Two helices on a basic, polar face of an NTF2-related export protein-like

The patch of target covered by this small binder is a mixed one. One side is strongly polar and basic, a run of histidine, lysine and arginine where a helix gives way to a loop. Beside it lies a second loop with exposed backbone and a few small or greasy side chains, and at the edge sits a stretch rich in asparagine. The target is the NTF2-related export protein-like from Cecidomyiini, and the sequence shown may be one domain of it. The binder is a 63-residue minibinder that lays two helices across this patch.

The structures and binding outcomes described here all came from a structure prediction model; nothing was measured in a laboratory.

Target sequence: MSAELRFELTESTKTAEEFIQLYYQSVDHKRHQISRLYMDNAIAAWNGNGINGKENIQEFFQGLPATEHTASVCDVQPIIDEATSNQKTLLILVSGSLRVLNNPLKQFQQTFVISAQDDKWKIVRDCFRIQDSLCPQFKRTAHFK

Starting binder sequence: SEERRREMEAALQRLKETYAISGEDLLEYIREEGLSRREAEEHLSLLRRQYKRDRDAIVAQYA

Computed backbone of the complex, before any changes:
């Protein structure tokens, strides 16, 4: 692995760790500001329910009961843009645990695609899934509104 | 039972602690951004409604 690639992966990891810390603090405690972490036309999927646009995403989070997220694993991959090097994009995969109100902890997985815009990292796409025990029937549905 | 009551009280205490953090963050945001009294009250009112909703949901679980 070249020194340049090692440097890029190290910087991407640092960026992703800082971003997910800010993100989960925002979902858990600063929902009034969470839209600023999303691009205007971002798309989120929450347990298969698609939400279009940063204003709708913020309304969705402000409607949720109290949450407590604990991220356990964070994996990062820089995405190479064939068109230009001016817009850096990261794929971030998070695994962790979530408590909703006083309910038992559940495992979750979340994928972010974040892109640098005007010296800020913002979410382009977001997919969140609470991992239940596998059932005999799998249901996988994504609806975008 | 007394055990369920203790569980409910613990859940309510954790909820209070969660919203205390959110409230402190909101007050700092209000100060940092220089929000008007009206804007600040809109945010604070929403946070109070969210807390009441969650508190009522916990109480209902243990009814």
């Amino acid at each position: 692995m070249s020194a340049e690639l090692r440097f890029e992966l190290t910087e991407s990891t640092k960026t992703a760790e800082e971003f997910i810390q800010l993100y989960y603090q925002s979902v858990d405690h600063k929902r009034h500001q969470i839209s600023r972490l999303y691009m205007d036309n971002a798309i989120a999927a929450w347990n298969g329910n698609g939400i279009n646009g940063k204003e709708n995403i913020q309304e969705f989070f402000q409607g949720l009961p109290a949450t407590e997220h604990t991220a356990s694993v964070c994996d990062v991959q820089p995405i190479i843009d064939e068109a230009t090097s001016n817009q850096k994009t990261l794929l971030i995969l998070v695994s962790g645990s979530l408590r909703v109100l006083n309910n038992p902890l559940k495992q979750f997985q979340q994928t972010f695609v974040i892109s640098a815009q005007d010296d800020k990292w913002k979410i382009v796409r977001d997919c969140f899934r609470i991992q239940d025990s596998l059932c005999p029937q799998f249901k996988r549905t994504a609806h975008f509104k | 039972s007394e055990e369920r009551r203790r569980e409910m009280e613990a859940a309510l205490q954790r909820l209070k602690e969660t919203y205390a953090i959110s409230g402190e963050d909101l007050l700092e945001y209000i100060r940092e951004e220089g929000l008007s009294r009206r804007e600040a009250e809109e945010h604070l009112s929403l946070l109070r409604r969210q807390y009441k909703r969650d508190r009522d949901a916990i109480v209902a679980q243990y009814a």

In the starting model, binder helix 1 covers the basic side. Its Thr18, Ile21 and Ser22 lie against target His29, Asp25 sits by target Lys30, and Leu26 and Tyr29 cover target His32, with Tyr29 also reaching target Gln33. Helix 2 handles the neighboring loop. Its Gln50, Arg53 and Asp54 hydrogen-bond to the target's backbone between Gln62 and Ala66, while Gln61 and Tyr62 hydrogen-bond to target Asn102. This design is the first incumbent, and each mutant below is compared with the incumbent of its moment.

The first mutant carried p.Arg53Ser and p.Gln61Asn, both on helix 2, and its predicted binding was weaker. Arg53 had hydrogen-bonded to the backbone of target Gly63 and Leu64, although it also sat near the like-charged target Arg31. Ser53 made no lasting contact, probably because it is too short. Asn61 kept the hydrogen bond to target Asn102, but the two mutations were not tested apart. The incumbent stayed.

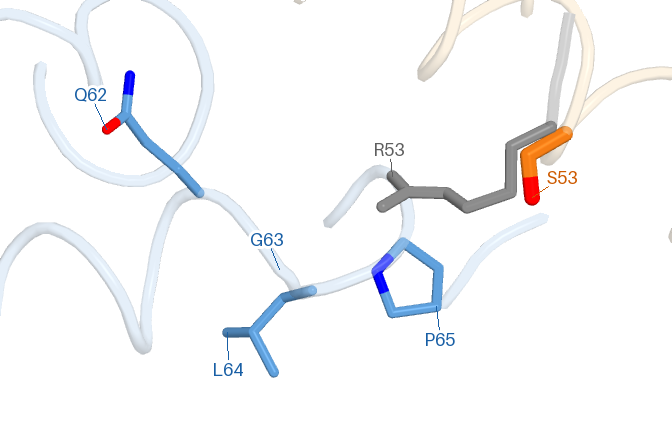
Close-up of p.Arg53Ser, with the old side chain in gray, the new one in orange, and the target's Gln62, Gly63, Leu64 and Pro65 in blue. In every panel, a dashed line is a polar contact in that particular model; the text follows the consensus of the predictions, so the two can differ.

Next came p.Ile21Glu in the middle of helix 1, with much weaker predicted binding. Ile21 had rested against target His29. Glu21 still did, and even added a hydrogen bond to it, while neighboring Ser22 lost its own packing there. A charged side chain in place of a greasy one may be costly here, but the contacts alone don't account for so large a drop. The mutation was dropped.

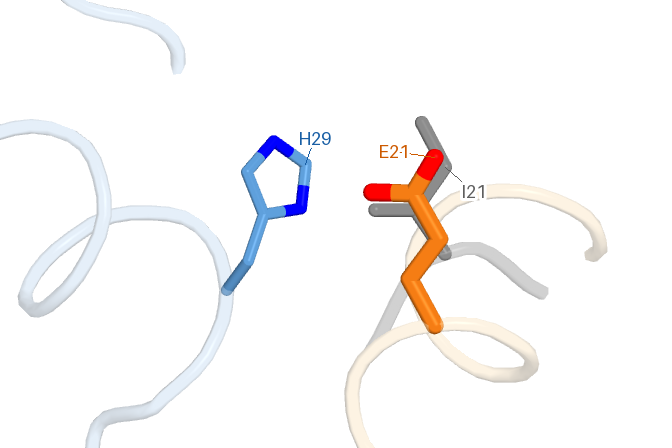
Close-up of p.Ile21Glu beside the target's His29.

Another mutant paired p.Leu15Val with p.Ile21Ala, both on helix 1; predicted binding was much weaker. Leu15 had only grazed target Ala66 and Leu101, and Val15 grazed Leu101 alone. Ala21 lost the contact with target His29 altogether, as might be expected of so small a side chain, and Ser22 again lost its packing. The pair can't be split into separate effects, and the incumbent was unchanged.

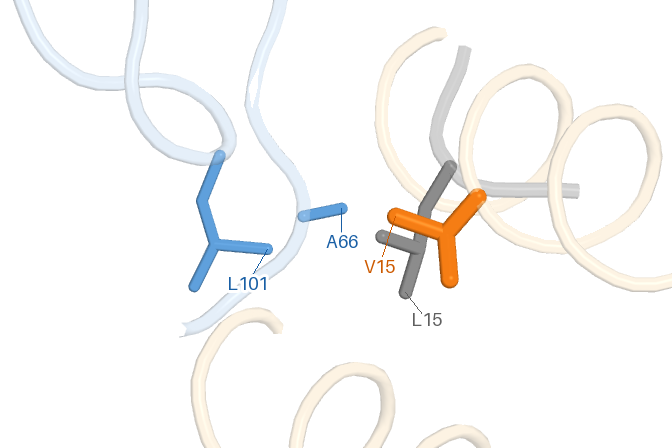
Close-up of p.Leu15Val near the target's Ala66 and Leu101.

With p.Asp25Asn, a single mutation on helix 1, predicted binding was much weaker. Asp25 sits against target Lys30. Asparagine is nearly the same size but carries no charge, so the loss hints that the negative charge matters beside that lysine. The model no longer placed the binder reliably, which leaves no new contacts to compare. Asp25 was retained.

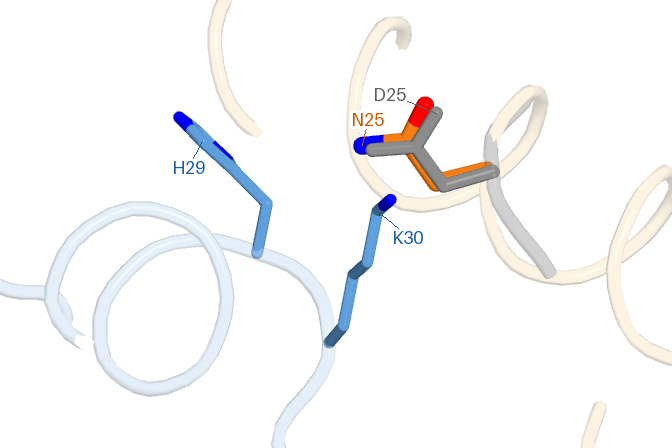
Close-up of p.Asp25Asn, the mutant laid onto the incumbent's pose, with the target's His29 and Lys30.

The mutant p.Tyr19Leu, also on helix 1, came out with much weaker predicted binding. Tyr19 had made only slight contact with target Ala66, and Leu19 made no steady contact at all; Ser22 lost its packing on target His29 as well. Those are small changes beside a large drop, and the contacts don't explain it. Tyr19 stayed in place.

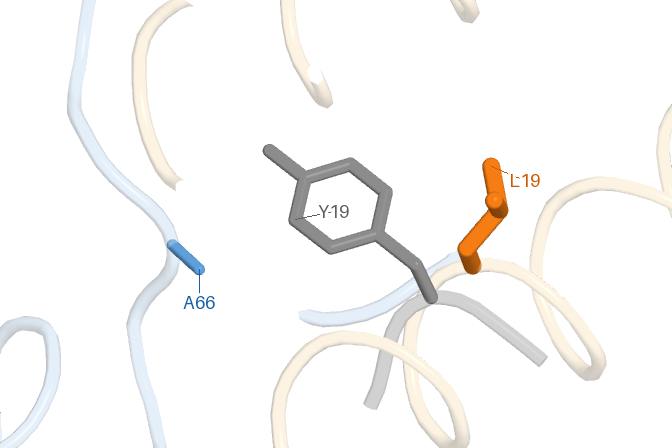
Close-up of p.Tyr19Leu near the target's Ala66.

On helix 2, p.Arg53His and p.Asp54Arg were made together, and predicted binding was much weaker. Arg53 had bonded to the backbone of target Gly63 and Leu64. Asp54 had bonded to the backbone of target Ala66 while lying against Pro65 and Leu101. Arg54 reverses the charge of Asp54, which may have disrupted that arrangement, but no dependable pose emerged and the two changes can't be separated. Neither was kept.

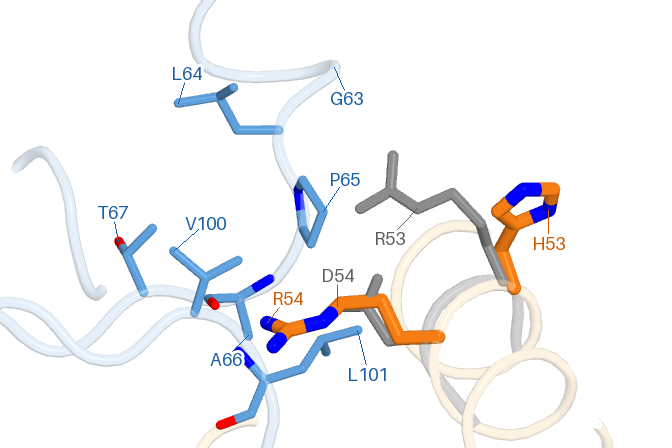
Close-up of p.Arg53His and p.Asp54Arg, the mutant laid onto the incumbent's pose, with the target's Gly63, Leu64, Pro65, Ala66, Thr67, Val100 and Leu101.

The pair p.Leu46Ile and p.Tyr62Ile, at two places on helix 2, left predicted binding about level with the incumbent. Leu46 had touched target Gln62 only lightly, and Ile46 lost even that. Tyr62 had hydrogen-bonded to target Asn102; isoleucine has no polar group to do so and merely brushed it. The model seems to put little weight on these two contacts, at least when both change at once. The incumbent was not replaced.

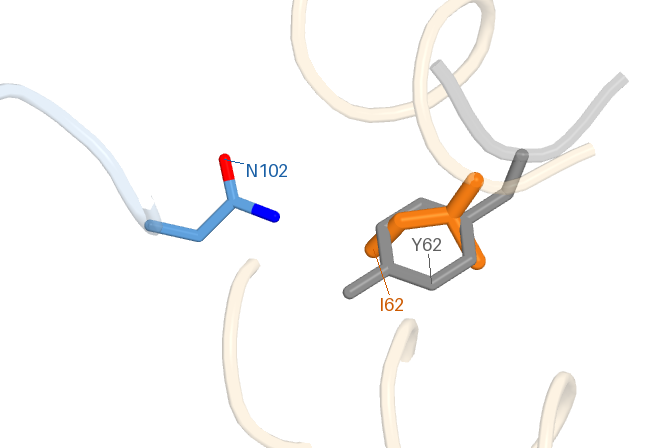
Close-up of p.Tyr62Ile near the target's Asn102.

In p.Arg49Lys with p.Gln50Arg, neighbors on helix 2, predicted binding was stronger. Residue 49 had no steady target contact before or after. Gln50 had bonded to the backbone of target Gln62; Arg50 bonded to Gln62 itself, and Leu46 now packed there too. Arg50 also came close to target Arg31, a like charge that should count against it, so the longer reach of arginine is at best a partial reason. Both mutations were carried forward into a new incumbent.

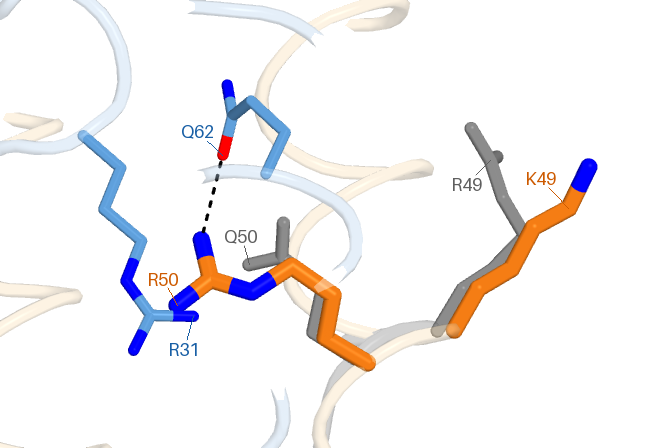
Close-up of p.Arg49Lys and p.Gln50Arg with the target's Arg31 and Gln62.

On that background, p.Ser22Thr on helix 1 and p.Arg53Lys on helix 2 were combined, and predicted binding was much weaker. Thr22 still packed on target His29 but bonded to its backbone, where Ser22 had bonded to His29 itself. Lys53 only skimmed target Gly63, giving up the two backbone hydrogen bonds of Arg53. Keeping the positive charge was evidently not enough to keep those bonds, though the share of each mutation in the drop is unknown. The incumbent held.

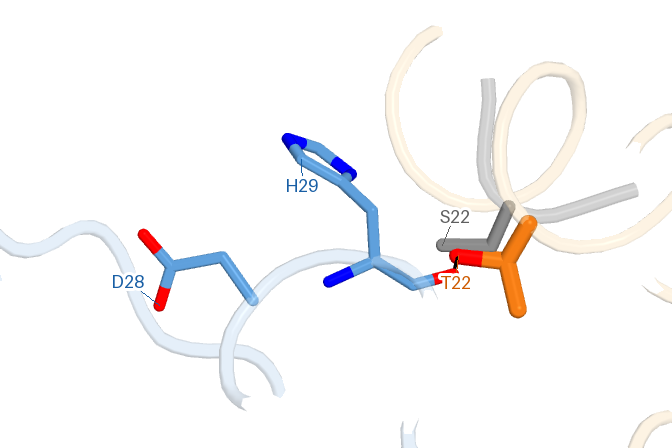
Close-up of p.Ser22Thr beside the target's Asp28 and His29.

For p.Thr18Arg, on helix 1, predicted binding was much weaker. Thr18 had made only light contact with target His29 and Ala66. Arg18 packed on both and bonded to the backbone of target Asp28 and Thr67, which looks like a gain. Elsewhere, however, Ser22, Tyr29 and Leu46 each lost a packing contact. Another positive charge beside a basic patch may be unwelcome, but the contacts leave the result largely unexplained. Thr18 remained.

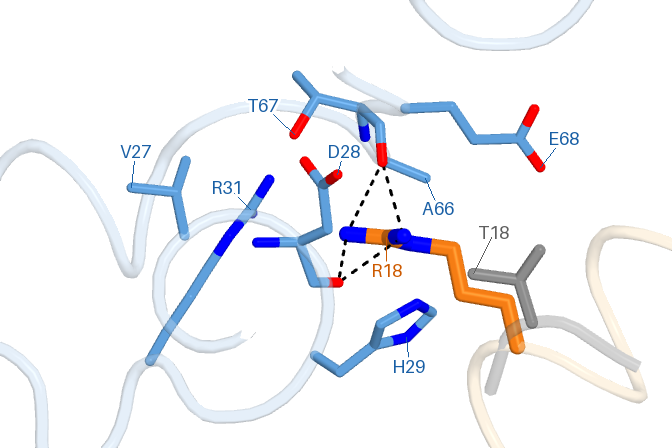
Close-up of p.Thr18Arg with the target's Val27, Asp28, His29, Arg31, Ala66, Thr67 and Glu68.

Two positions on helix 1 changed in p.Asp25Tyr with p.Glu33Trp, and predicted binding was much weaker. Asp25 had sat by target Lys30, and Glu33 had formed a salt bridge with target Arg36. Both replacements are aromatic and uncharged, so two acidic groups facing basic residues were lost together, a plausible reason for the drop. The predicted pose was too uncertain to read, and neither mutation was adopted.

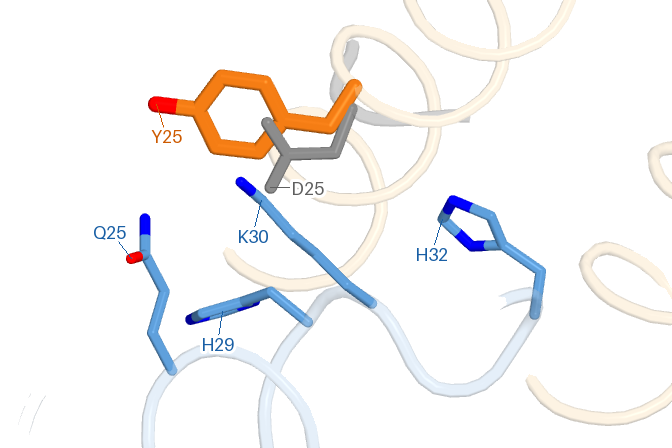
Close-up of p.Asp25Tyr, the mutant laid onto the incumbent's pose, with the target's Gln25, His29, Lys30 and His32.

The mutant p.Thr18Tyr returned to position 18 on helix 1, and here predicted binding was stronger. Where Thr18 had made light contact, Tyr18 packed on target Asp28, His29 and Ala66 and bonded to the backbone of Asp28 and Thr67. Binder Ile58 gained packing on target Leu101 and Gln61 a bond to target Asn103, while Ser22 lost its packing. A large aromatic side chain that can also hydrogen-bond appears to suit this spot. Tyr18 joined Lys49 and Arg50 in the new incumbent.

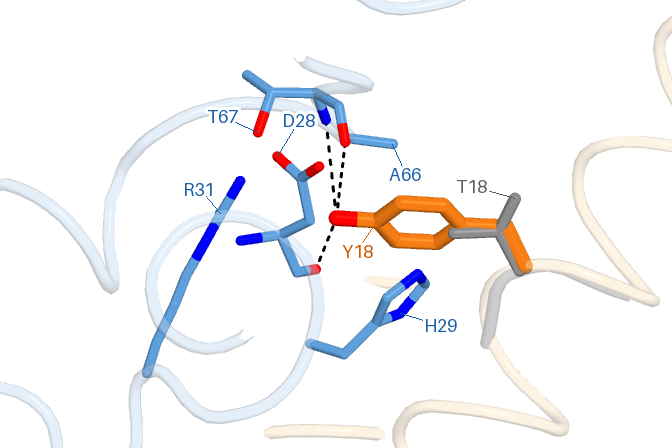
Close-up of p.Thr18Tyr with the target's Asp28, His29, Arg31, Ala66 and Thr67.

Against this incumbent, p.Asp25His on helix 1 gave much weaker predicted binding. Asp25 was still lying against target Lys30. Histidine brings no negative charge and may even be partly positive, a doubtful neighbor for a lysine. As with asparagine, the placement became unreliable, so the new contacts can't be read. Asp25 was kept.

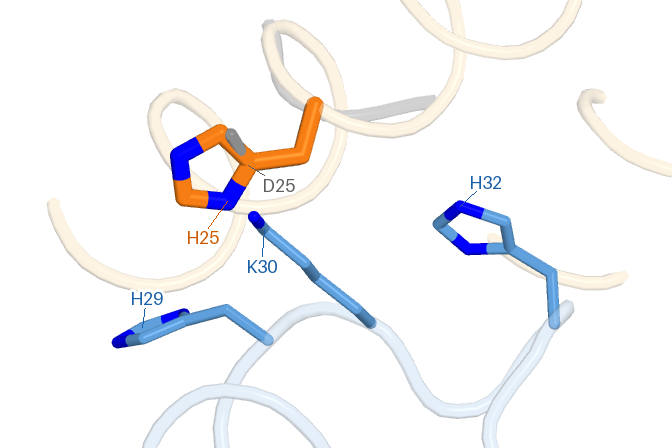
Close-up of p.Asp25His, the mutant laid onto the incumbent's pose, with the target's His29, Lys30 and His32.

Helix 2 carried a single change in p.Leu46Phe, and predicted binding was essentially unchanged. Leu46 packed on target Gln62, and so did Phe46. The larger aromatic ring seems to do the same job as leucine, which fits the even result. With nothing gained, Leu46 stayed.

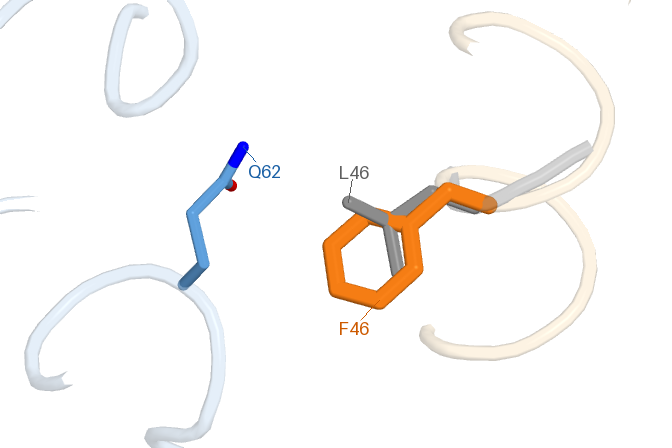
Close-up of p.Leu46Phe beside the target's Gln62.

When p.Asp25Leu on helix 1 was joined to p.Tyr62Asn on helix 2, predicted binding was much weaker. Asp25 had its place by target Lys30, and Tyr62 its hydrogen bond to target Asn102. Leucine offers the lysine only a greasy surface, a likely handicap, but the mutant doesn't show how much Asn62 contributed. No trustworthy pose came out of the model, and the incumbent survived intact.

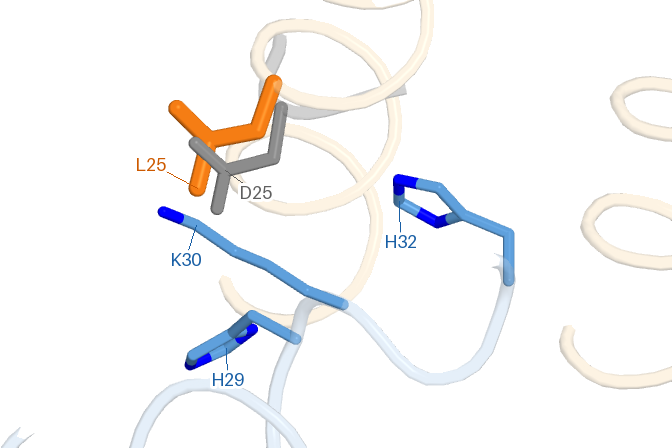
Close-up of p.Asp25Leu, the mutant laid onto the incumbent's pose, with the target's His29, Lys30 and His32.

The mutant p.Asp25Ala trimmed the same helix 1 side chain to a methyl group, and predicted binding was much weaker. This time the model moved the binder to a different pose, in which Ala25 lay against target Thr111 and Cys127 instead of Lys30. Losing the acidic group may have loosened the hold on the original site. The mutation was rejected.

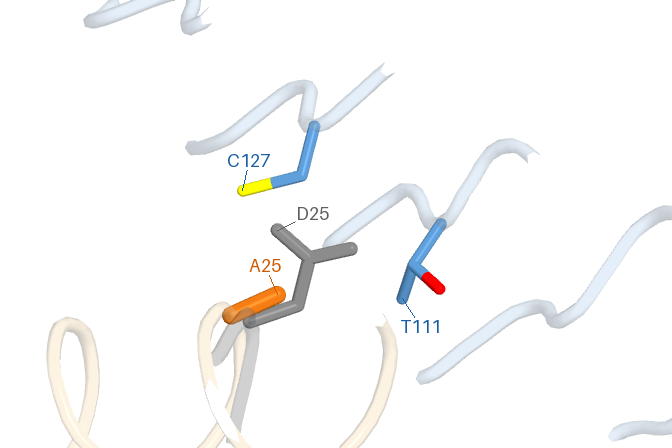
Close-up of p.Asp25Ala, the old binder laid onto the new pose, with the target's Thr111 and Cys127.

Helix 1 took two charged residues in p.Ile21Asp with p.Leu26Arg, and predicted binding was much weaker. Asp21 lost the contact Ile21 had made with target His29. Arg26 kept the packing of Leu26 on target His32 and added a hydrogen bond. Around them, Tyr18 lost its bond to the backbone of target Thr67, Ser22 its bond to His29, and Asp25 its packing on Lys30. Swapping greasy side chains for charged ones may have unsettled the helix's fit, though the two effects can't be divided. The incumbent stood.

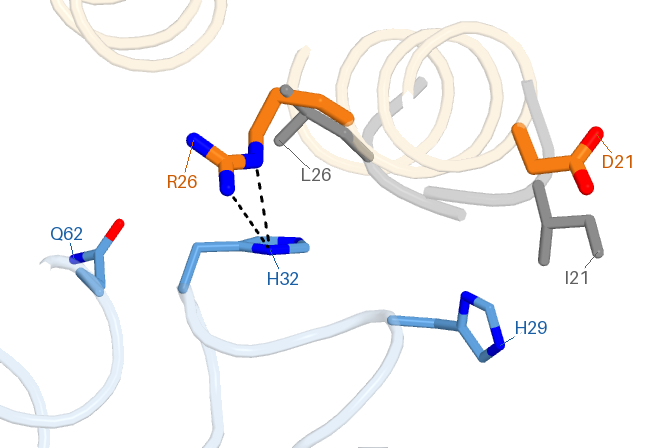
Close-up of p.Ile21Asp and p.Leu26Arg with the target's His29, His32 and Gln62.

In p.Tyr18Leu with p.Ile21Phe, again on helix 1, predicted binding was much weaker. Leu18 still packed on target His29 and Ala66 but lost both backbone hydrogen bonds, as expected of a side chain with no polar group. Phe21 still packed on His29. Asp25 even gained a salt bridge with target Lys30, while Ile58 lost its packing on Leu101. Which mutation did more harm is unclear, and both were discarded.

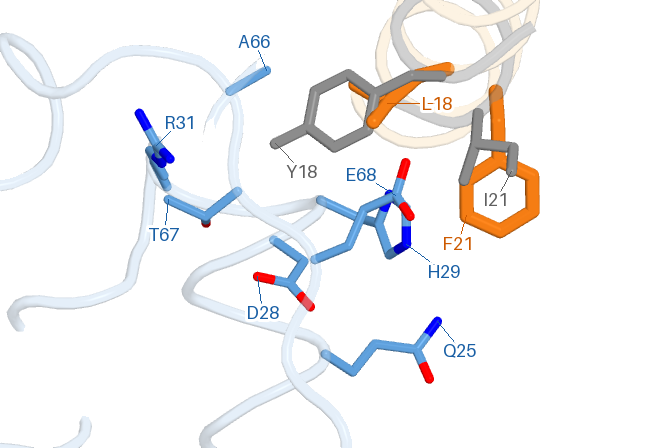
Close-up of p.Tyr18Leu and p.Ile21Phe with the target's Gln25, Asp28, His29, Arg31, Ala66, Thr67 and Glu68.

The mutant with p.Tyr29Arg on helix 1 and p.Arg50Gln on helix 2 had much weaker predicted binding. Tyr29 had packed on target His32 and Gln33, and Arg50 had bonded to target Gln62 while packing on target Arg31. Arg29 puts a positive charge in a basic neighborhood, a possible reason for the loss, but the second mutation confuses the picture and the pose was unreliable. Neither was taken up.

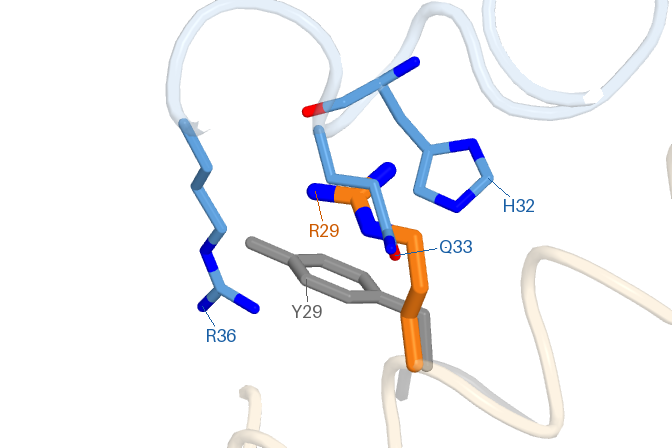
Close-up of p.Tyr29Arg, the mutant laid onto the incumbent's pose, with the target's His32, Gln33 and Arg36.

The best design overall is therefore the starting binder with p.Thr18Tyr, p.Arg49Lys and p.Gln50Arg. Its predicted binding is much stronger than the starting design's, and its modelled interface is a confident one.

Best binder sequence: SEERRREMEAALQRLKEYYAISGEDLLEYIREEGLSRREAEEHLSLLRKRYKRDRDAIVAQYA

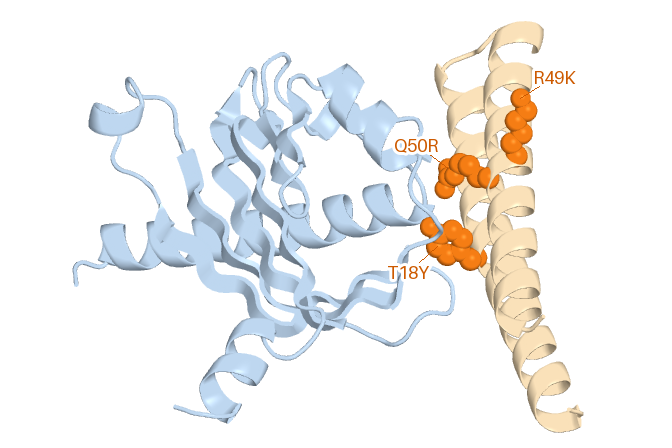
The whole final complex, target in pale blue and binder in pale orange, with the side chains that differ from the start shown as orange spheres.

What does this target want from a binder? The predictions speak most clearly at position 25, beside target Lys30. They favor aspartate: asparagine, histidine and alanine each failed there alone, and tyrosine and leucine failed in pairs. An acidic side chain looks like the safe choice, and Glu33, facing target Arg36, fits the same pattern, though it was tested only alongside a change at 25.

At position 18 the predictions favor tyrosine, which combines aromatic bulk with hydrogen bonding to the target's backbone. Arginine made similar bonds and still did much worse, so contacts alone are a poor guide there. At position 21, against target His29, they favor isoleucine. Glutamate failed alone, while alanine, aspartate and phenylalanine failed only in company. Tyr19 also seems worth keeping, for reasons the contacts don't reveal.

On helix 2, Arg53 reaches the backbone of target Gly63 and Leu64, and every mutant that replaced it with serine, histidine or lysine did worse, always with a second mutation present. Arg50 is favored together with Lys49, despite the nearby target Arg31. Asp54 is best left alone on present evidence, which is a single paired mutant. Position 46 is more forgiving, since phenylalanine matched leucine, and position 62 may be too, as isoleucine was tolerated there alongside a change at 46.

The predictions therefore advise against removing the acidic group at 25, putting charge at 21, or shortening the side chain at 53, with the last of these the least certain.